Substitutions in a minibinder against a HEAT repeat protein

The target is a HEAT repeat domain-containing protein from Pseudomonadota, possibly a single domain of it: MTGQGTRPEDVLPDDQDFTTIQGVRVRKGTIFAALKNIELLQSGDPELRAAALKTLRDLAPALVVLDLHRHFQCRDPEVEQLIADAAEKLEG

The starting binder is an 86-residue minibinder: SSSSARFSERRVLLFLYSFGDPEAGEEEMARFLRRYFGREVLENMLRVLERILREVERRDSPRARRLARKIRFFIRIIRRVLAEMN

A model of the two together, with the target as the first chain:
């Protein structure tokens, strides 16, 4: 959003399921999806865990551009590593 | 640092957008907020959301109504989480 239509409801486009921040697409539901996949890591099922890690790797850049990595702590070392990797890539 | 806990209105709105439909995962969202965010961050988010809600509630458009509904839901969840942190 470029600052045109400064009303709060104009910040979120109704006709798109994503917005772009620092070149990263942030999709509607990204954080909820991250929550669900973090829960799957705790299930103990290797197949669900592998799928969850793949999904979290895809979501991590969005979490970083939202500055969530600065405000939350996750004690799961695999999640922390995915976030750290994404932060390094975005900062160079 | 107290400055690191502050969100702009735009950042909070993008955060809301990124949660998606909070009604489908209220307990999961409460657990996420409780586990991963501190009281100071949640209090800042609450203040920003309350200010945005007051502005949005004055309008009667589909976009405004949808945003107000999402904001009210998040405020309820954040207040619940903050109360549990006492």
């Amino acid at each position: 959003m470029t600052g045109q239509g400064t009303r709060p409801e104009d910040v979120l486009p109704d006709d798109q399921d994503f917005t772009t921040i620092q070149g990263v697409r942030v999709r509607k539901g990204t954080i909820f999806a991250a929550l669900k996949n973090i829960e799957l890591l705790q299930s103990g099922d290797p197949e669900l865990r592998a799928a969850a890690l793949k999904t979290l790797r895809d979501l991590a850049p969005a979490l970083v551009v939202l500055d969530l990595h600065r405000h939350f702590q996750c004690r799961d070392p695999e999640v922390e590593q995915l976030i750290a990797d994404a932060a390094e890539k975005l900062e160079g | 640092s107290s400055s690191s806990a502050r969100f702009s209105e735009r950042r909070v709105l993008l955060f809301l957008y990124s949660f998606g439909d909070p009604e489908a995962g209220e307990e999961e969202m409460a657990r996420f907020l409780r586990r991963y965010f501190g009281r100071e961050v949640l209090e800042n988010m609450l203040r920003v959301l309350e200010r945005i809600l007051r502005e949005v509630e004055r309008r009667d458009s589909p976009r405004a109504r949808r945003l107000a509904r999402k904001i009210r839901f998040f405020i309820r969840i954040i207040r619940r989480v903050l109360a549990e942190m006492n």

The site has a hydrophobic middle formed by target I31, F32, L35, L68 and F72, with H71 beside it. Binder helix 2 and the loop after it cover much of this surface, while helix 1 reaches from it to the target's strands and the loop around K28 and G29. Helices 3 and 4 meet target P8 and the acidic E9, D10 and D14. All structures and binding effects here, however plausible, are computed predictions and have not been measured. Each step makes substitutions in the template, meaning the best binder so far.

Step 1 combines R10L in helix 1, M29F in helix 2 and V41E in helix 3. As a result, predicted affinity is lost. In the template, R10 grazes target V11, M29 lies against target F32 and V41 against target H71. The variant cannot be placed reliably on the target, so there are no new contacts to show which change is responsible.

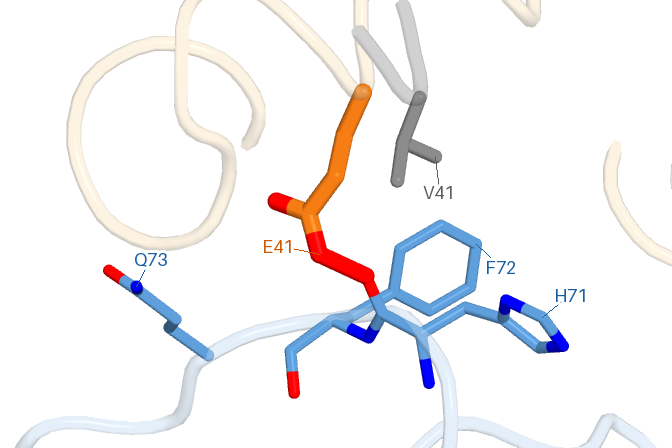
V41E near target H71, F72 and Q73, with the old side chain in gray, the new one in orange and target residues in blue. These views use one predicted model apiece and draw its polar contacts as dashes; the text goes by what most predictions agree on, which may be fewer bonds.

Step 2 makes Y17F in helix 1. With it, the binder likely ranks alongside the template. The tyrosine rests on target L12, F18 and K28 and hydrogen bonds to the backbone of target Q16, D17 and F18. Phenylalanine gives up those bonds but keeps the packing and extends it to target D17, T19 and R27. The ring appears to matter more than its hydroxyl.

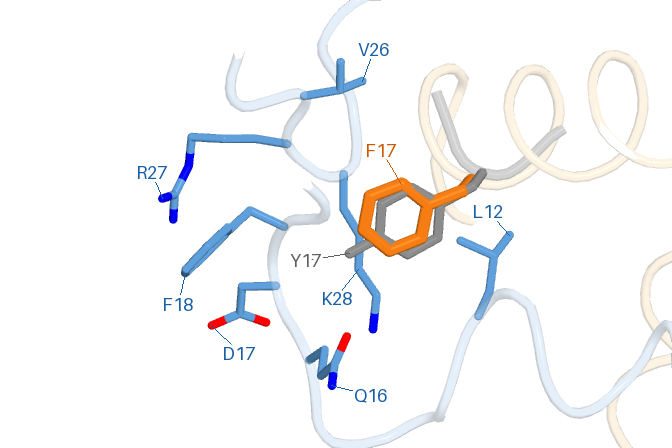
Y17F among target L12, Q16, D17, F18, V26, R27 and K28.

Step 3 brings L13I in helix 1, F37L in the loop after helix 2 and R63F in helix 4. Next to the template, this variant is predicted to bind worse. L13 originally meets target P8 and V11, F37 sits against target L68, H71 and F72, and R63 pairs with target D10. No dependable binding arrangement emerges. Shrinking the loop residue and removing a charge beside an acidic patch are both possible causes.

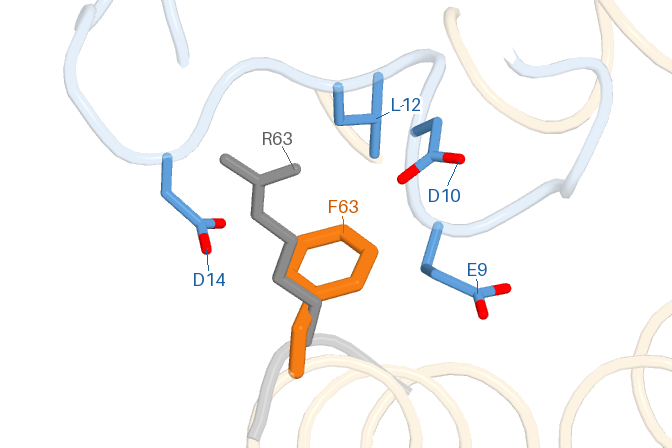
R63F near target E9, D10, L12 and D14, with the variant laid onto the earlier design's pose.

Step 4 makes M29D and Y36S in helix 2, with A64H in helix 4. These substitutions lower the computed affinity. The original residues touch target F32, target F72 and C74, and target E9, respectively. The variant's placement is uncertain. An aspartate would be a poor neighbor for the nonpolar target F32, but its effect is not isolated.

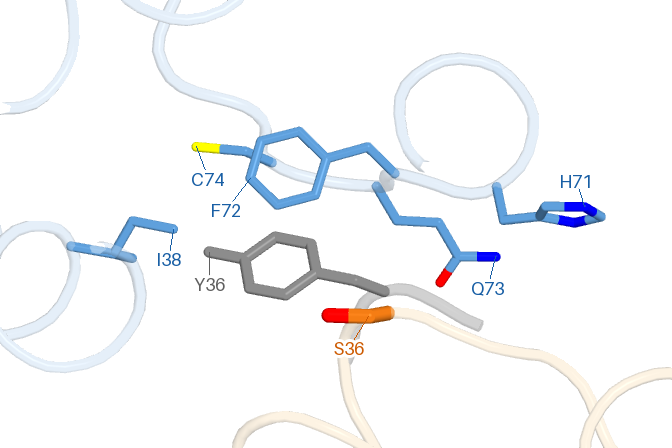
Y36S near target I38, H71, F72, Q73 and C74.

Step 5 pairs S4L in the N-terminal loop with Y36V. The binder likely ranks level with the template. Position 4 loses its backbone hydrogen bond to target H71. V36 keeps contact with target F72, trades target C74 for L35, and forms a backbone-to-backbone bond with target Q73. A large aromatic side chain therefore seems unnecessary at 36.

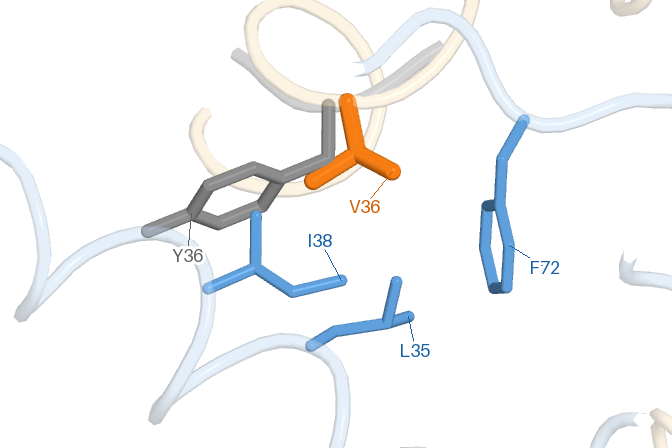
Y36V beside target L35, I38 and F72, with the old binder laid onto the new pose.

Step 6 makes F7L, also in the N-terminal loop, and F37M. Compared with the template, the variant is expected to bind equally well. L7 takes over the contact with target H71. M37 only brushes target H71 and F72 and no longer reaches target L68. The contacts do not explain why this looser fit costs so little.

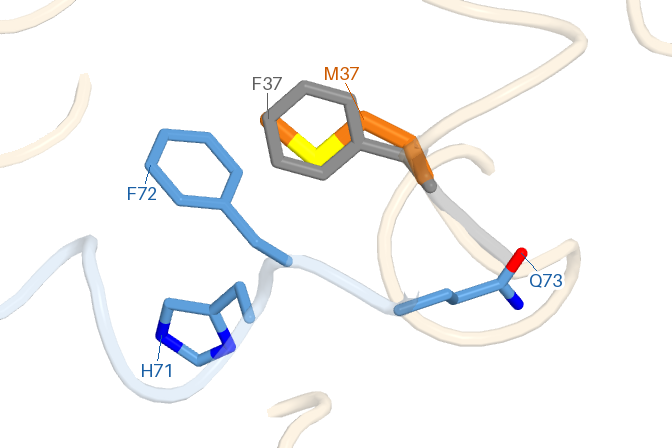
F37M beside target H71, F72 and Q73, with the old binder laid onto the new pose.

Step 7 combines S18A and F19L in helix 1 with L67Q in helix 4. Predicted affinity is neither gained nor lost. A18 preserves the backbone hydrogen bonds to target G29, T30 and I31, and L19 still touches target I31. Q67 leaves target P8, stays beside target E9 and bonds to the backbone of target L12. A neutral total could conceal opposing effects.

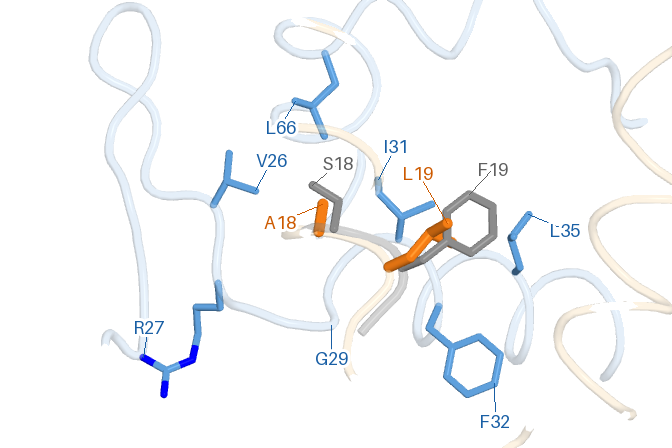
S18A and F19L near target V26, R27, G29, I31, F32, L35 and L66.

Step 8 changes neighbors in helix 2, R35Y and Y36K. With these, the binder likely ranks below the template. R35 has only glancing contact with target Q42 and Q73, while Y36 lies against target F72 and C74. The model finds no convincing fit for the variant. Lysine may be ill suited to that largely nonpolar spot, though the change at 35 could also be responsible.

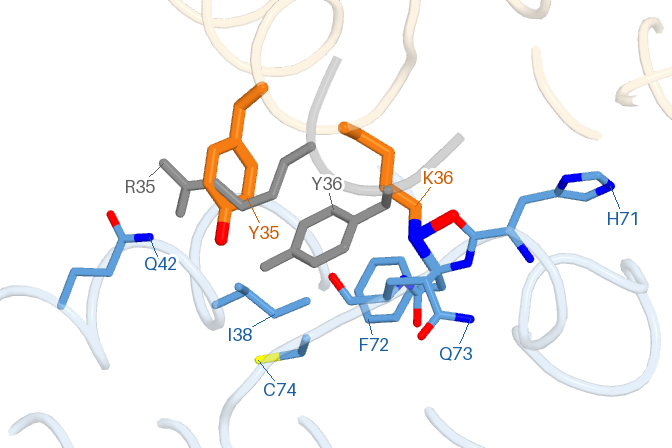
Y36K and R35Y near target I38, Q42, H71, F72, Q73 and C74.

Step 9 joins Y17F to I52L in helix 3 and R59G in the following loop. The variant is modelled to bind about as well as the template. F17 again packs without the hydrogen bonds, and L52 keeps the contact with target P8. Glycine removes both a salt bridge to target E9 and a like-charge approach to target R7, which may offset each other. Binder R31 also loses its salt bridge to target E39.

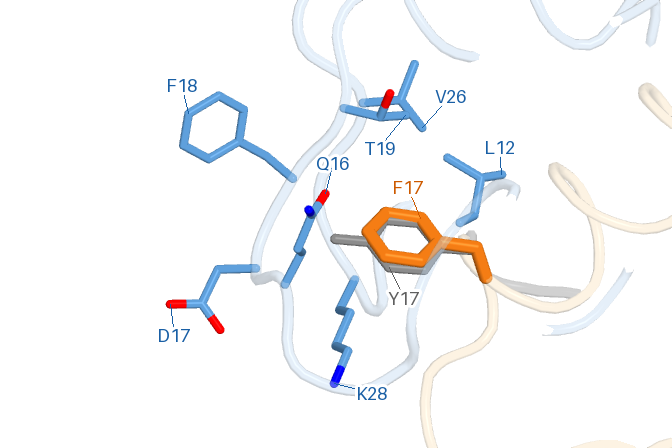
Y17F among target L12, Q16, D17, F18, T19, V26 and K28.

Step 10 makes F19V alone, and computed affinity is essentially unchanged. Valine keeps the phenylalanine's contact with target I31 and also touches target F32. A smaller hydrophobic side chain seems sufficient here.

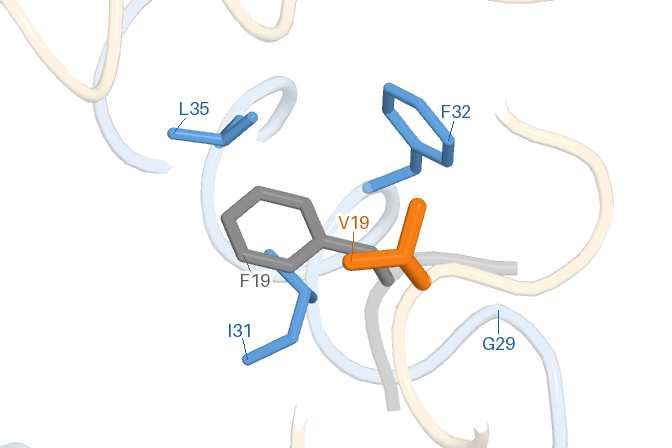
F19V beside target G29, I31, F32 and L35.

Step 11 makes S18Y, with which the binder likely ranks alongside the template. The tyrosine spreads over target L12, F18, T19, V26, R27 and K28 and bonds to the backbone of target T19. However, the backbone bonds to target T30 and I31 disappear, leaving the one to target G29, and binder Y17 loses its hold on target F18. The new ring seems to gain surface at the expense of existing interactions.

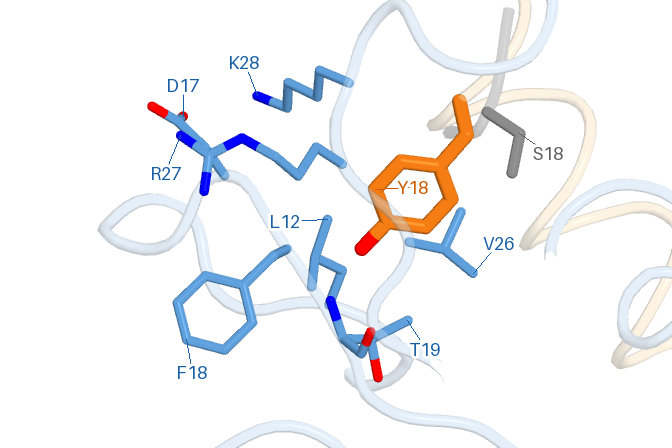
S18Y among target L12, D17, F18, T19, V26, R27 and K28.

Step 12 combines L13M, V41L and A64V. Against the template, which is still the starting binder, the variant is predicted to bind equally well. Each new residue keeps its predecessor's partners on the target: P8 and V11 for position 13, H71 for 41 and E9 for 64. These modest hydrophobic exchanges appear to be tolerated without adding much.

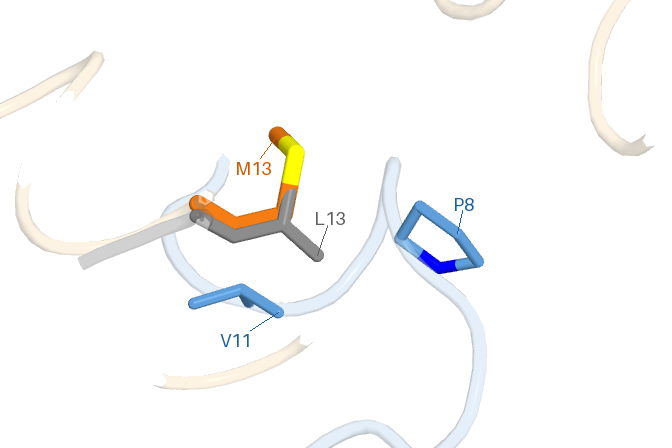
L13M beside target P8 and V11.

Step 13 makes S18A on its own. As a result, predicted affinity is gained. Alanine has the same backbone bonds to target G29, T30 and I31 as serine, and the same packing against target I31. Nearby, binder A24 replaces M29 in touching target F32. The contacts offer little explanation, but alanine favors a helix and has no hydroxyl to bury. Its companions in step 7 may have masked the benefit. S18A enters the template.

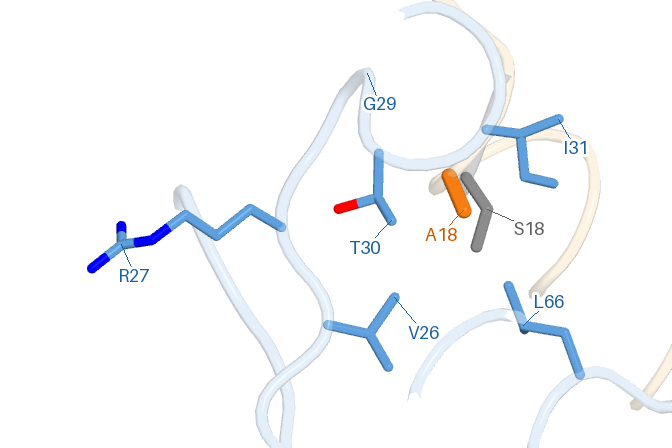
S18A near target V26, R27, G29, T30, I31 and L66.

Step 14 makes F32L and Y36N in binder helix 2. With both, the binder likely ranks above the template. In the current template, binder F32 touches target F32, L35, K36 and E39, and leucine retains all but E39. N36 gives up the tyrosine's contacts with target I38 and F72 but keeps target L35 and the backbone bond to target Q73. Smaller side chains may let the helix settle more comfortably, although neither substitution can be credited alone. Both are carried forward.

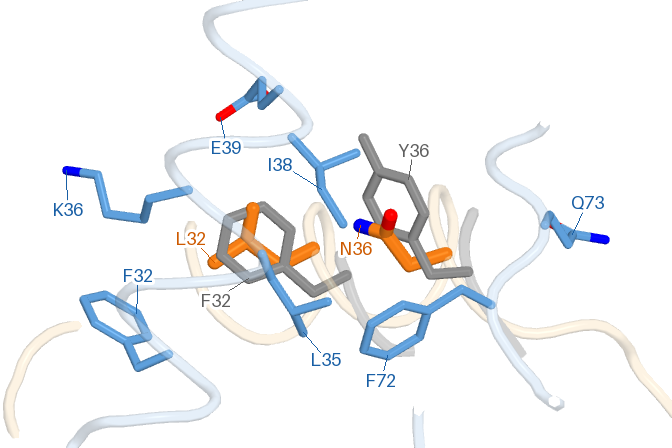
Y36N and F32L near target F32, L35, K36, I38, E39, F72 and Q73.

Step 15 makes F15Y and Y17W in helix 1, with A24T in the following loop. Next to the template, this variant is expected to bind better. Y15 keeps the contacts with target I31 and L68, and now touches target L66 and hydrogen bonds to its backbone. W17 extends the ring's coverage to target D17, V26 and R27, keeping a bond to the backbone of target Q16 while losing that to target F18. Position 24 makes no lasting contact before or after. Binder R11 also trades its salt bridge with target D67 for a bond to the backbone of target L66. The broader ring and new bonds plausibly account for the gain, though their shares are unknown. All three substitutions join the template.

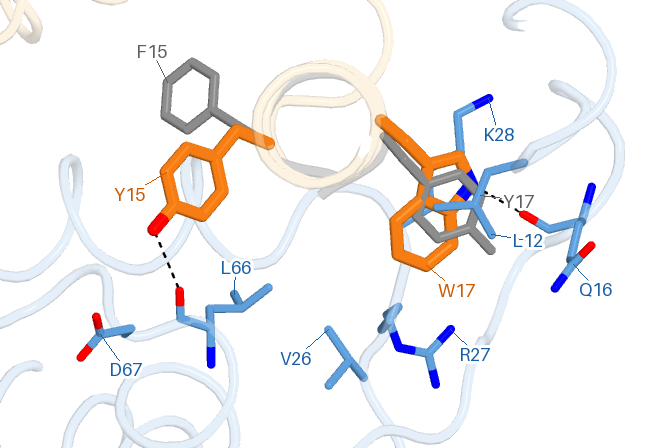
Y17W and F15Y near target L12, Q16, V26, R27, K28, L66 and D67.

Step 16 combines R31Q in helix 2 with F37W and R63M. Much predicted affinity is lost. Q31 cannot maintain the salt bridge to target E39, and M63 stays against target E9 and P13 but loses the bridge to target D10. F37 nestles among target L35, L68, H71 and F72, whereas W37 only skims target H71, F72 and Q73. Tryptophan may be too bulky here, but the lost charges confound that reading, especially as weaker contact at 37 is tolerated in step 6.

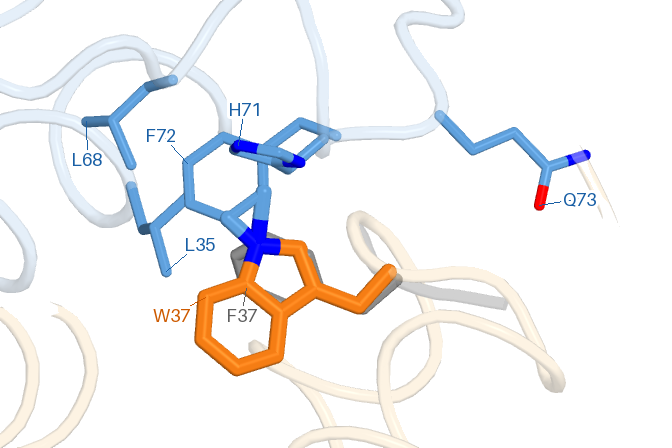
F37W near target L35, L68, H71, F72 and Q73.

Step 17 pairs F19Y with L67Q. The binder likely ranks far below the template. Y19 touches target I31 and L35 as phenylalanine does, but brings a hydroxyl to a hydrophobic surface that accepted leucine and valine. Q67 leaves target P8 and bonds to the backbone of target E9, while binder R63 loses its bridge to target D10. L67Q is also part of the neutral step 7, which casts suspicion on F19Y, but the template has since changed and the cause remains open.

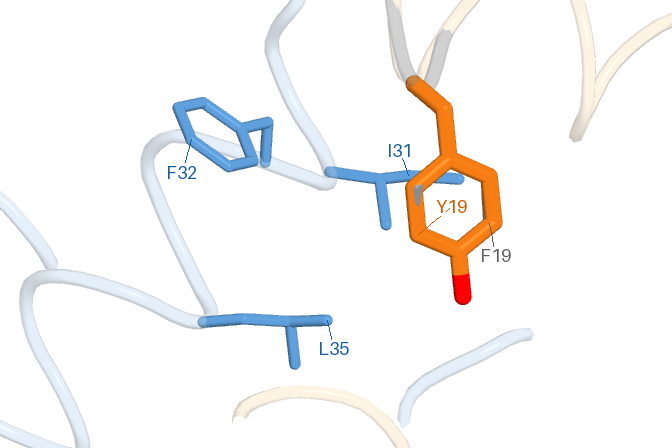
F19Y beside target I31, F32 and L35.

Step 18 makes R11S in helix 1. The variant is predicted to bind worse than the template. Arginine hydrogen bonds to the backbone of target L66, whereas serine makes no persistent contact, and binder F37 also slips away from target L35. The long side chain probably helps secure this edge of the interface even without its earlier salt bridge.

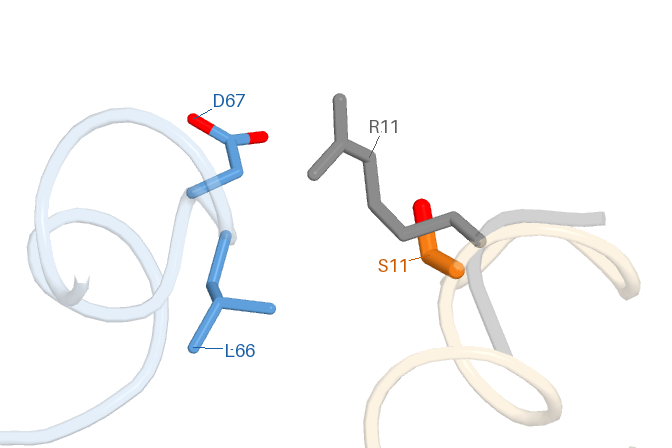
R11S near target L66 and D67.

The best design overall is the template from step 15, carrying F15Y, Y17W, S18A, A24T, F32L and Y36N. It has a confidently modelled interface and is predicted to bind far better than the starting binder. Its sequence is: SSSSARFSERRVLLYLWAFGDPETGEEEMARLLRRNFGREVLENMLRVLERILREVERRDSPRARRLARKIRFFIRIIRRVLAEMN

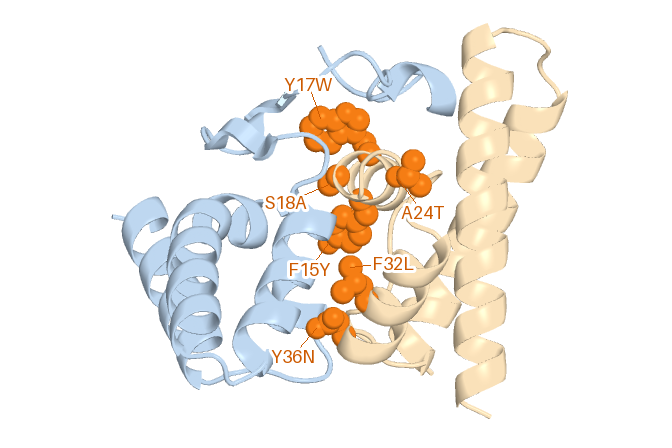
The whole final complex, with the target in pale blue, the binder in pale orange and side chains that differ from the start as orange spheres.

The predictions favor a binder anchored through helix 1. Position 18 does best as alanine, with its backbone bonded to target G29, T30 and I31. Position 17 suits a broad aromatic ring over target L12, F18 and K28, and position 15 a tyrosine that touches target I31 and L68 while bonding to the backbone of target L66. R11 reaches that same backbone and should not be shortened to serine. Position 19 suits a nonpolar side chain against target I31.

Along helix 2 and its loop, the predictions favor moderate size, with L32 against target F32 and L35, N36 bonded through its backbone to target Q73, and F37 against target L68, H71 and F72. Hydrophobic contact with target P8 and an arginine at 63 facing target D10 are prudent to keep. Acidic residues at 29 or 41, lysine at 36, tryptophan at 37 and tyrosine at 19 are best avoided, although each appears only alongside other substitutions, so these cautions are less certain than the single-position results at 11 and 18.